# Mutating a nanobody against a SnoaL-like protein

The target was a SnoaL-like domain-containing protein from Actinomycetes, possibly a single domain of it.

Target sequence: MNENNKAVRNKELVLHGFTRFAAGDIDVLRTLLAKDFVEHSPGNPSGREAFIAYIAESPVARARLDLKRVVADDEHVMMHYHMTTDDDPRGIAVVDIWRVVDGEIVEHWDVVQPVPEDSQIPHGMF

Starting nanobody, numbered sequentially along the chain: QVQLVESGGGLVQAGGSLRLSCAASGFTDEITGTHWYRQAPGKEREWVAAILSANGDTHYADSVKGRFTISRDNAKNTVYLQMNSLKPEDTAVYYCNVYTLLPSGRYREYWGQGTQVTVSA

Modelled complex:
Amino acid sequence: MNENNKAVRNKELVLHGFTRFAAGDIDVLRTLLAKDFVEHSPGNPSGREAFIAYIAESPVARARLDLKRVVADDEHVMMHYHMTTDDDPRGIAVVDIWRVVDGEIVEHWDVVQPVPEDSQIPHGMF
Amino acid sequence: QVQLVESGGGLVQAGGSLRLSCAASGFTDEITGTHWYRQAPGKEREWVAAILSANGDTHYADSVKGRFTISRDNAKNTVYLQMNSLKPEDTAVYYCNVYTLLPSGRYREYWGQGTQVTVSA
């Protein structure tokens, strides 16, 4: 891969995965994640297969994911989105942070924040 | 049969414009993005621009920002590179490049044959 476009290729990879996942294709994670994938999010297991099995049963696999912004550099891709479900229509704000090495997702962190009442967010949450 | 076909190259005076086309056909796997590269004689191939399939985001090398525009016509399955304000240093063979994601989880890379752009002083 040409290093002059590494950030663009990282974004291309992760954005493709997000779009497929949001459309219900959980198995896209098997094509993207390294076998020894490392997870930092509380409660999520590390390891590609364990992570995929866990995510398939989690609310995020069935949620509506409304992508707000994506930024990338030569090592990380960060995605900011609104996650909602029928049971939680106000939803949560999520930032996923993916580390990419040689076209493979090797590591993940996230930050989540419940979307509060409108009075607490005079400019909206996004 | 998978094909990438570039066209639109030619000889143009400095300050002129050309529009390159990359027509894709025969792809059964998802294309994740389309890229343009160029290679001048005696130099390494360099990345020029990209348009991402998922959301249409465009990206450019610093050397071409503001002069080149990449775009996509989904009806024609064709990606374009509009090159304005051409300079002699833009002289190169221009290559179209795509990646596809195979069911096995591996990416497969495809290159076109290239189209020559020559910018005279």

All structures and binding effects described here are computed predictions, not measurements.

## Round 1: Asp57→Gly and Gly105→Ser

In the nanobody, CDR2 Asp57 formed a salt bridge with target Lys11, and CDR3 Gly105 grazed target Thr31. Replacing both was predicted to be severely damaging, and the starting design remained the parent sequence. The variant had no reliable pose. Removing the charge that paired with the lysine may have contributed, although the two mutations could not be separated.

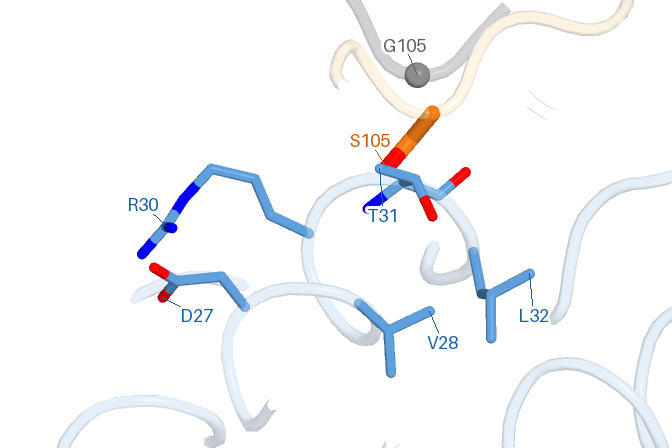
Gly105→Ser overlaid on the parent's pose near target Arg30 and Thr31, with the old side chain gray, the new one orange and target residues blue, as in all close-ups. Only one of the repeated predictions is pictured each time, with dashes for its possible hydrogen bonds; the discussion ignores those that don't recur across predictions.

## Round 2: His35→Phe and Asn55→Phe

His35 in CDR1 hydrogen-bonded to target Arg9 and Glu12, while Asn55 in CDR2 lightly touched target Leu15. This pair was predicted to be highly damaging and was dropped. The nanobody shifted, placing its Phe35 against target Thr19, Arg20 and Ala23 and its Phe55 near target Arg64. Phenylalanine cannot make histidine's hydrogen bonds, so an anchor was probably lost.

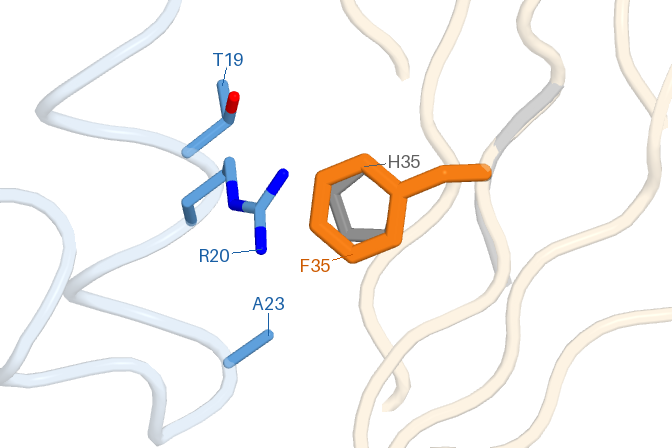
His35→Phe near target Thr19, Arg20 and Ala23, with the old binder overlaid on the new pose.

## Round 3: Asn55→Met and Leu101→His

Asn55 had only its faint contact with target Leu15, and CDR3 Leu101 packed against target His16 and Thr31. The mutations were predicted to be tolerated, with no real gain, so the parent sequence stayed. Met55 lay against target Leu15 and Leu67, and His101 added hydrogen bonds to both of the leucine's partners. These extra contacts may only have offset the cost of burying a polar ring.

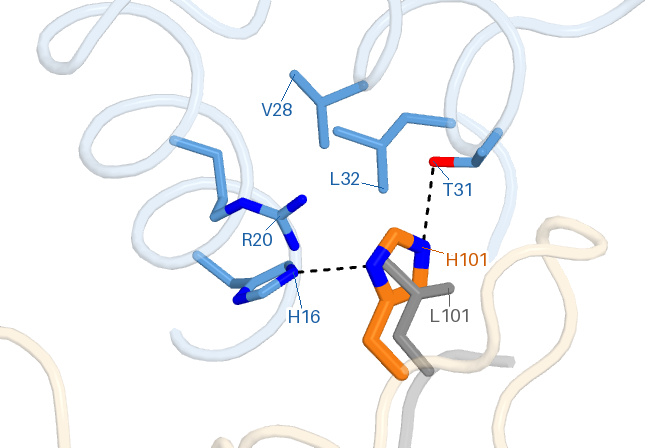
Leu101→His beside target His16 and Thr31.

## Round 4: His35→Ser and Asn55→Ile

Two positions were revisited: His35, bonded to target Arg9 and Glu12, and Asn55, at the edge of target Leu15. The predicted effect was severely damaging, and neither mutation was kept. No dependable pose emerged. Serine is polar but probably too short to bridge both charged residues.

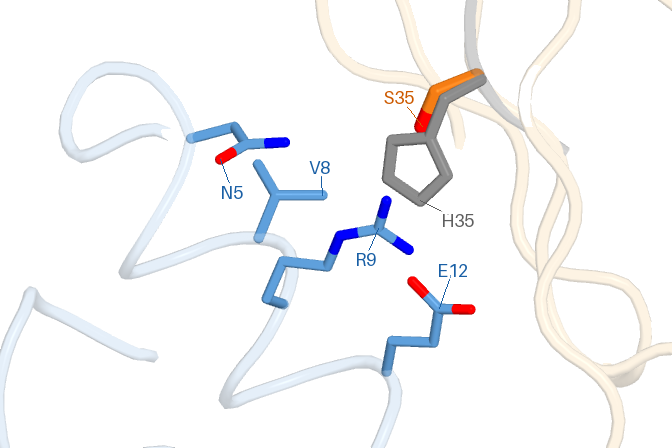
His35→Ser overlaid on the parent's pose near target Arg9 and Glu12.

## Round 5: Ala54→Phe and Gly105→Ala

CDR2 Ala54 rested on target Leu15, and Gly105 skimmed target Thr31. Enlarging both was predicted to be damaging, leaving the parent sequence unchanged. Phe54 reached target Leu15, Thr19 and Leu67, while Ala105 still made little contact. Nanobody Glu30 traded packing on target His16 for a hydrogen bond. The contacts did not explain the decline.

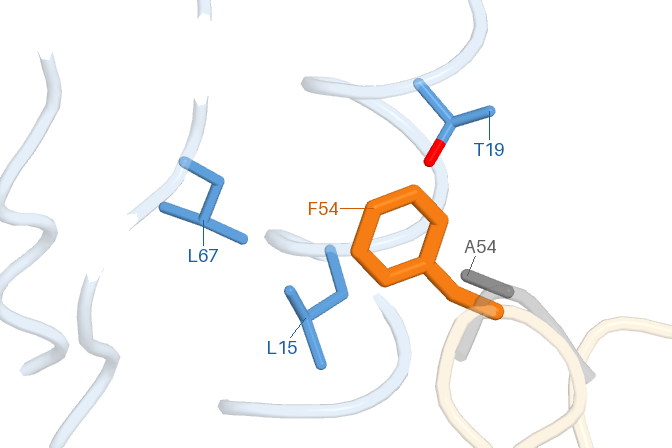
Ala54→Phe among target Leu15, Thr19 and Leu67.

## Round 6: Asn55→Asp and Tyr99→Arg

Asn55 brushed target Leu15, and CDR3 Tyr99 packed against target Arg9. Introducing the two charges was predicted to be advantageous, and this variant became the parent sequence. Asp55 formed a salt bridge with target Lys11 and packed on Leu15. Arg99 stayed against target Arg9 despite their like charges. Elsewhere, nanobody Glu109 paired with that target arginine, and Glu30 hydrogen-bonded to target His16. The new salt bridges plausibly outweighed the repulsion, but neither mutation could be credited alone.

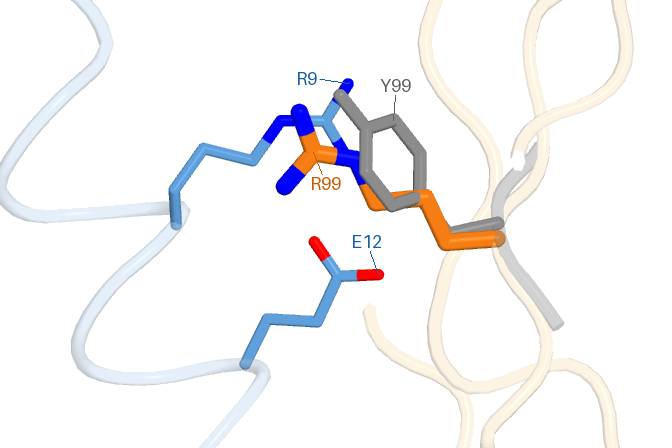
Tyr99→Arg beside target Arg9 and Glu12.

## Round 7: Thr32→Val and Arg108→Lys

CDR1 Thr32 hydrogen-bonded to target Glu12 and packed against it and His16; CDR3 Arg108 had no lasting target contact. Together the mutations were predicted to be strongly damaging and were discarded. Val32 kept the packing without the hydrogen bond, and Lys108 stayed clear of the target. Arg99 gained a salt bridge to target Glu12, while His35 lost its bond to target Arg9. That disturbance may have mattered, but its source was unclear.

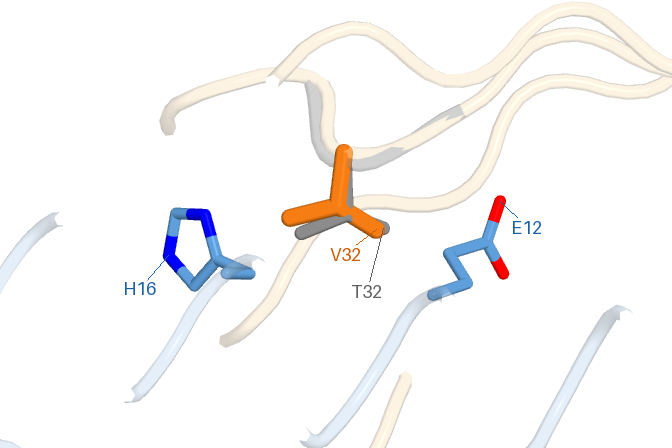
Thr32→Val against target Glu12 and His16.

## Round 8: Glu30→Asp and Leu101→Phe

CDR1 Glu30 held a salt bridge to target Arg20 and a hydrogen bond to His16. Leu101 lay on target His16, Thr31 and Leu32. The pair was predicted to be tolerated, an essentially neutral change that was not adopted. The shorter Asp30 scarcely reached target Arg20, while Phe101 packed on target Leu13, His16 and Leu32. Aromatic packing may have compensated for the lost polar contacts.

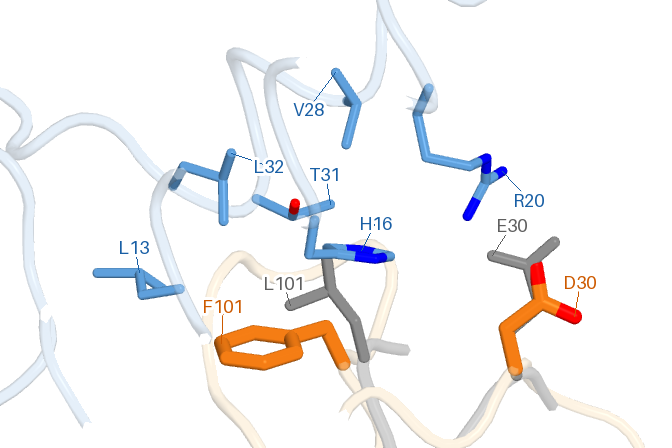
Leu101→Phe and Glu30→Asp near target Leu13, His16, Arg20 and Leu32.

## Round 9: Gly33→Glu and Arg99→Asp

The backbone of CDR1 Gly33 hydrogen-bonded to target Glu12, and Arg99 lay against target Arg9. Making both acidic was predicted to be severely damaging, so the parent sequence stood. The variant could not be placed with confidence. Although an acid might complement the target arginine, two new carboxylates near its Glu12 were probably repelled.

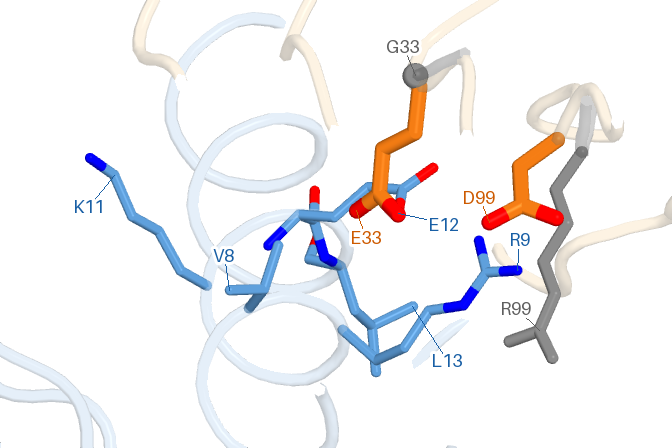
Arg99→Asp and Gly33→Glu overlaid on the parent's pose near target Arg9 and Glu12.

## Round 10: Gly33→Ser and Asp55→Phe

Gly33 supplied its backbone bond to target Glu12, while Asp55 paired with target Lys11 and touched Leu15. These substitutions were predicted to be highly damaging and were rejected. The pose moved: Ser33 added a side-chain bond to target Glu12, and Phe55 settled on target Leu15, Leu67 and Val70. His35 lost its contacts with target Arg9 and Glu12. The new packing apparently could not replace those bonds and the Asp55 salt bridge.

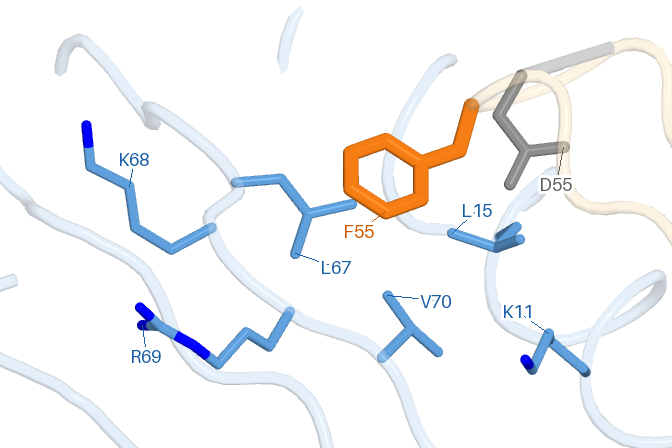
Asp55→Phe near target Lys11, Leu15, Leu67 and Val70.

## Round 11: Gly105→Ala and Tyr107→Phe

In CDR3, Gly105 and Tyr107 made only glancing contact with target Thr31 and Gly103, respectively. The combination was predicted to be damaging and was not retained. Phe107 packed against target Leu13, and Ala105 added nothing, so the contacts offered no clear cause. All three variants replacing Gly105 fared worse, suggesting that the loop may need glycine's flexibility.

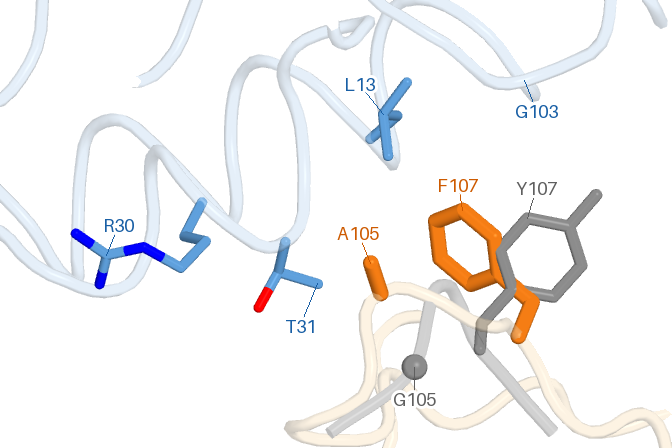
Tyr107→Phe and Gly105→Ala near target Leu13, Thr31 and Gly103.

## Round 12: Ala54→Tyr and Arg106→His

Ala54 sat on target Leu15, and CDR3 Arg106 formed a salt bridge with target Glu104. A strongly damaging effect was predicted, and the parent sequence was kept. Tyr54 touched target Leu15 and Leu67, but neighboring Asp55 lost its hold on target Lys11 and Leu15. His106 made no stable contact. Losing two salt bridges was the likely cost, with the bulky ring perhaps displacing Asp55.

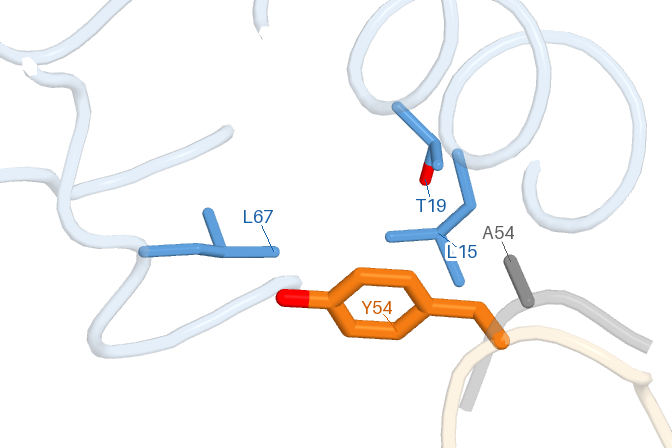
Ala54→Tyr near target Leu15, Thr19 and Leu67.

## Round 13: Leu101→Phe and Glu109→Asp

Leu101 packed on target His16, Thr31 and Leu32, and CDR3 Glu109 paired with target Arg9. This variant was predicted to be advantageous and became the new parent sequence. Phe101 lay against target His16 and Arg20, while Asp109 only grazed target Arg9. Tyr107 gained a hydrogen bond to target His16 and packing on Leu32, though framework Trp47 lost contact with target Asn4. A better aromatic fit around the target histidine may explain the gain. Phe101 had brought no net benefit alongside Asp30, so its context probably mattered.

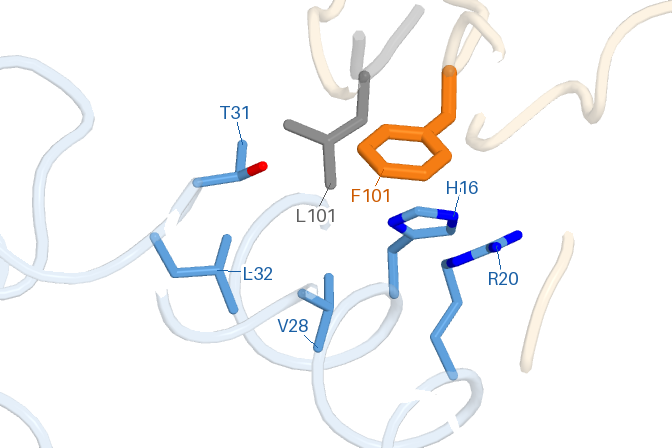
Leu101→Phe near target His16 and Arg20.

## Round 14: Arg99→Asn and Phe101→Pro

Arg99 packed against target Arg9, and Phe101 against target His16 and Arg20. Shortening both was predicted to be damaging, and neither change was carried forward. Asn99 hardly touched target Arg9 and Glu12, Pro101 retained only target His16, and Glu30 lost its salt bridge to target Arg20. Relieving the like-charge contact apparently did not repay the lost packing.

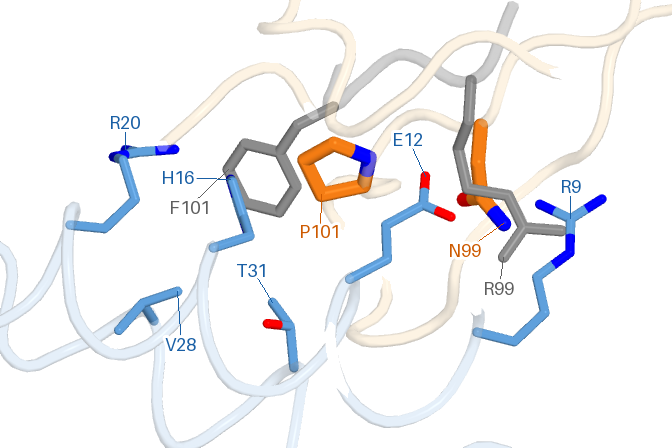
Phe101→Pro and Arg99→Asn near target Arg9, Glu12, His16 and Arg20.

## Round 15: Thr32→Val and Thr100→Val

Thr32 hydrogen-bonded to target Glu12 and packed on it and His16, whereas CDR3 Thr100 had no persistent target contact. The two valines were predicted to be advantageous and entered the parent sequence. Val32 preserved the packing, and Val100 remained off the target. Arg99 gained a salt bridge to target Glu12, perhaps compensating for the hydrogen bonds lost from Thr32 and the Gly33 backbone. That bridge had also appeared with Val32 in round 7, so it could not explain the gain alone. The difference probably lay in the accompanying mutation or the changed parent sequence.

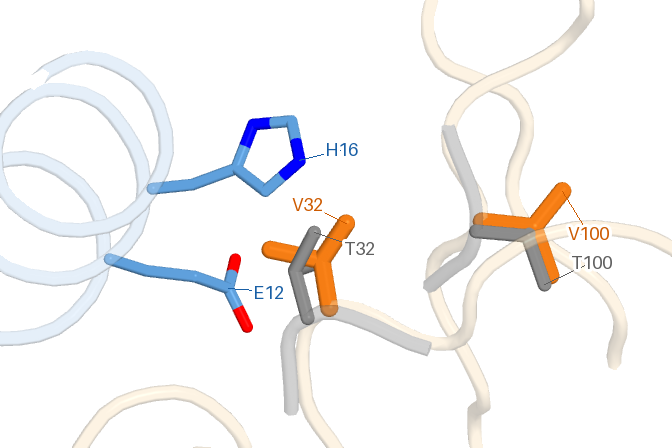
Thr32→Val and Thr100→Val, shown with target Glu12 and His16.

## Round 16: Gly33→Tyr and Leu52→Thr

Gly33 now lightly touched target Glu12, and CDR2 Leu52 packed along target Lys11 and Glu12. Changing them was predicted to be severely damaging, and the variant was set aside. It had no credible pose. Tyrosine may have crowded the target helix while threonine removed nonpolar packing.

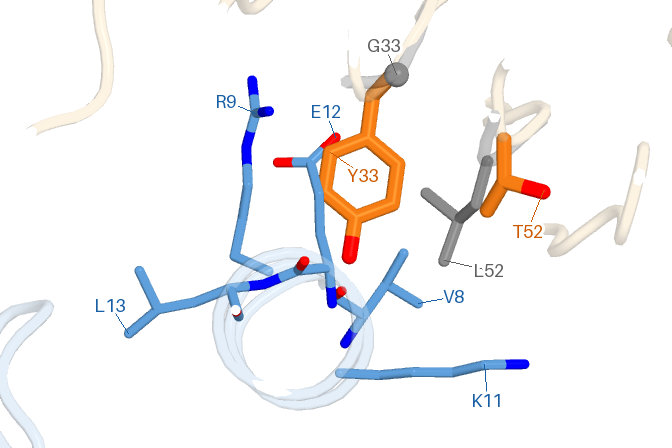
Gly33→Tyr and Leu52→Thr overlaid on the parent's pose near target Lys11 and Glu12.

## Round 17: Arg99→His and Phe101→Ser

Arg99 packed on target Arg9 and paired with Glu12, while Phe101 covered target His16, Arg20, Val28 and Thr31. The mutations were predicted to be highly damaging and were not kept. His99 hydrogen-bonded to target Arg9 and Glu12, but Ser101 made almost no contact. Although Asp109 gained a salt bridge to target Arg9, both His35 and Asn97 lost their bonds to it. Removing the aromatic ring and disturbing this network probably both contributed.

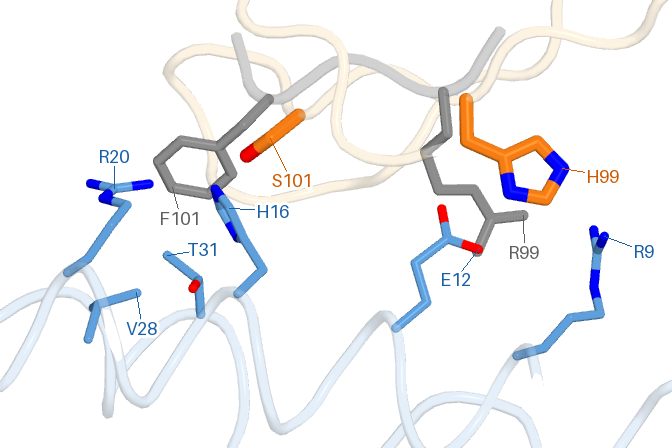
Arg99→His and Phe101→Ser near target Arg9, Glu12, His16 and Arg20.

## The resulting design and the target's preferences

The best design came from round 15 and carried Thr32→Val, Asn55→Asp, Tyr99→Arg, Thr100→Val, Leu101→Phe and Glu109→Asp. It had a confidently modeled interface and was predicted to be a large improvement over the start.

Final sequence: QVQLVESGGGLVQAGGSLRLSCAASGFTDEIVGTHWYRQAPGKEREWVAAILSADGDTHYADSVKGRFTISRDNAKNTVYLQMNSLKPEDTAVYYCNVRVFLPSGRYRDYWGQGTQVTVSA

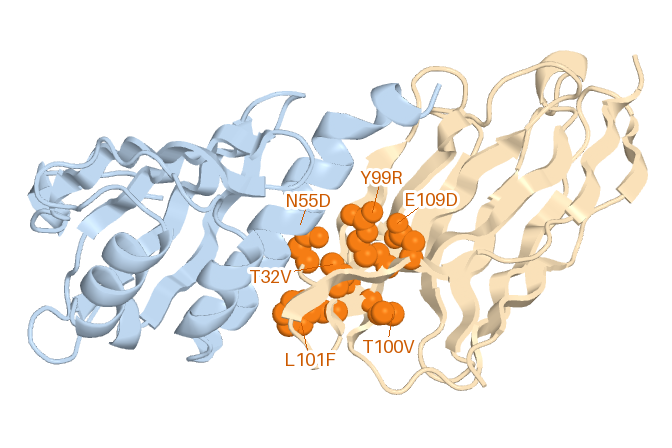
The final complex, with the target pale blue, the nanobody pale orange and side chains that differ from the start as orange spheres.

The predictions favored a polar network on the target's N-terminal helix. Nanobody His35 bridged target Arg9 and Glu12, Tyr37 and Asn97 also bonded to that arginine, and the long, basic Arg99 reached the glutamate. Acidic side chains suited the flanking positive charges, with Asp55 and Asp57 at target Lys11 and Glu30 at target Arg20.

Around this network, the models favored aromatic Phe101 and Tyr107 over target His16 and the nearby Val28, Thr31 and Leu32. Nonpolar Val32 and Leu52 lay along target Glu12, Trp47 covered target Asn5 and Val8, and a small Ala54 sufficed at target Leu15.

The predictions argued against replacing nanobody His35, Gly33 or Gly105, placing aromatic rings at 54 or 55, or shrinking 99 and 101. Because every mutation was tested in a pair, these preferences remain inferences. Added contacts brought no predicted benefit when they came at the expense of the His35 hydrogen bonds.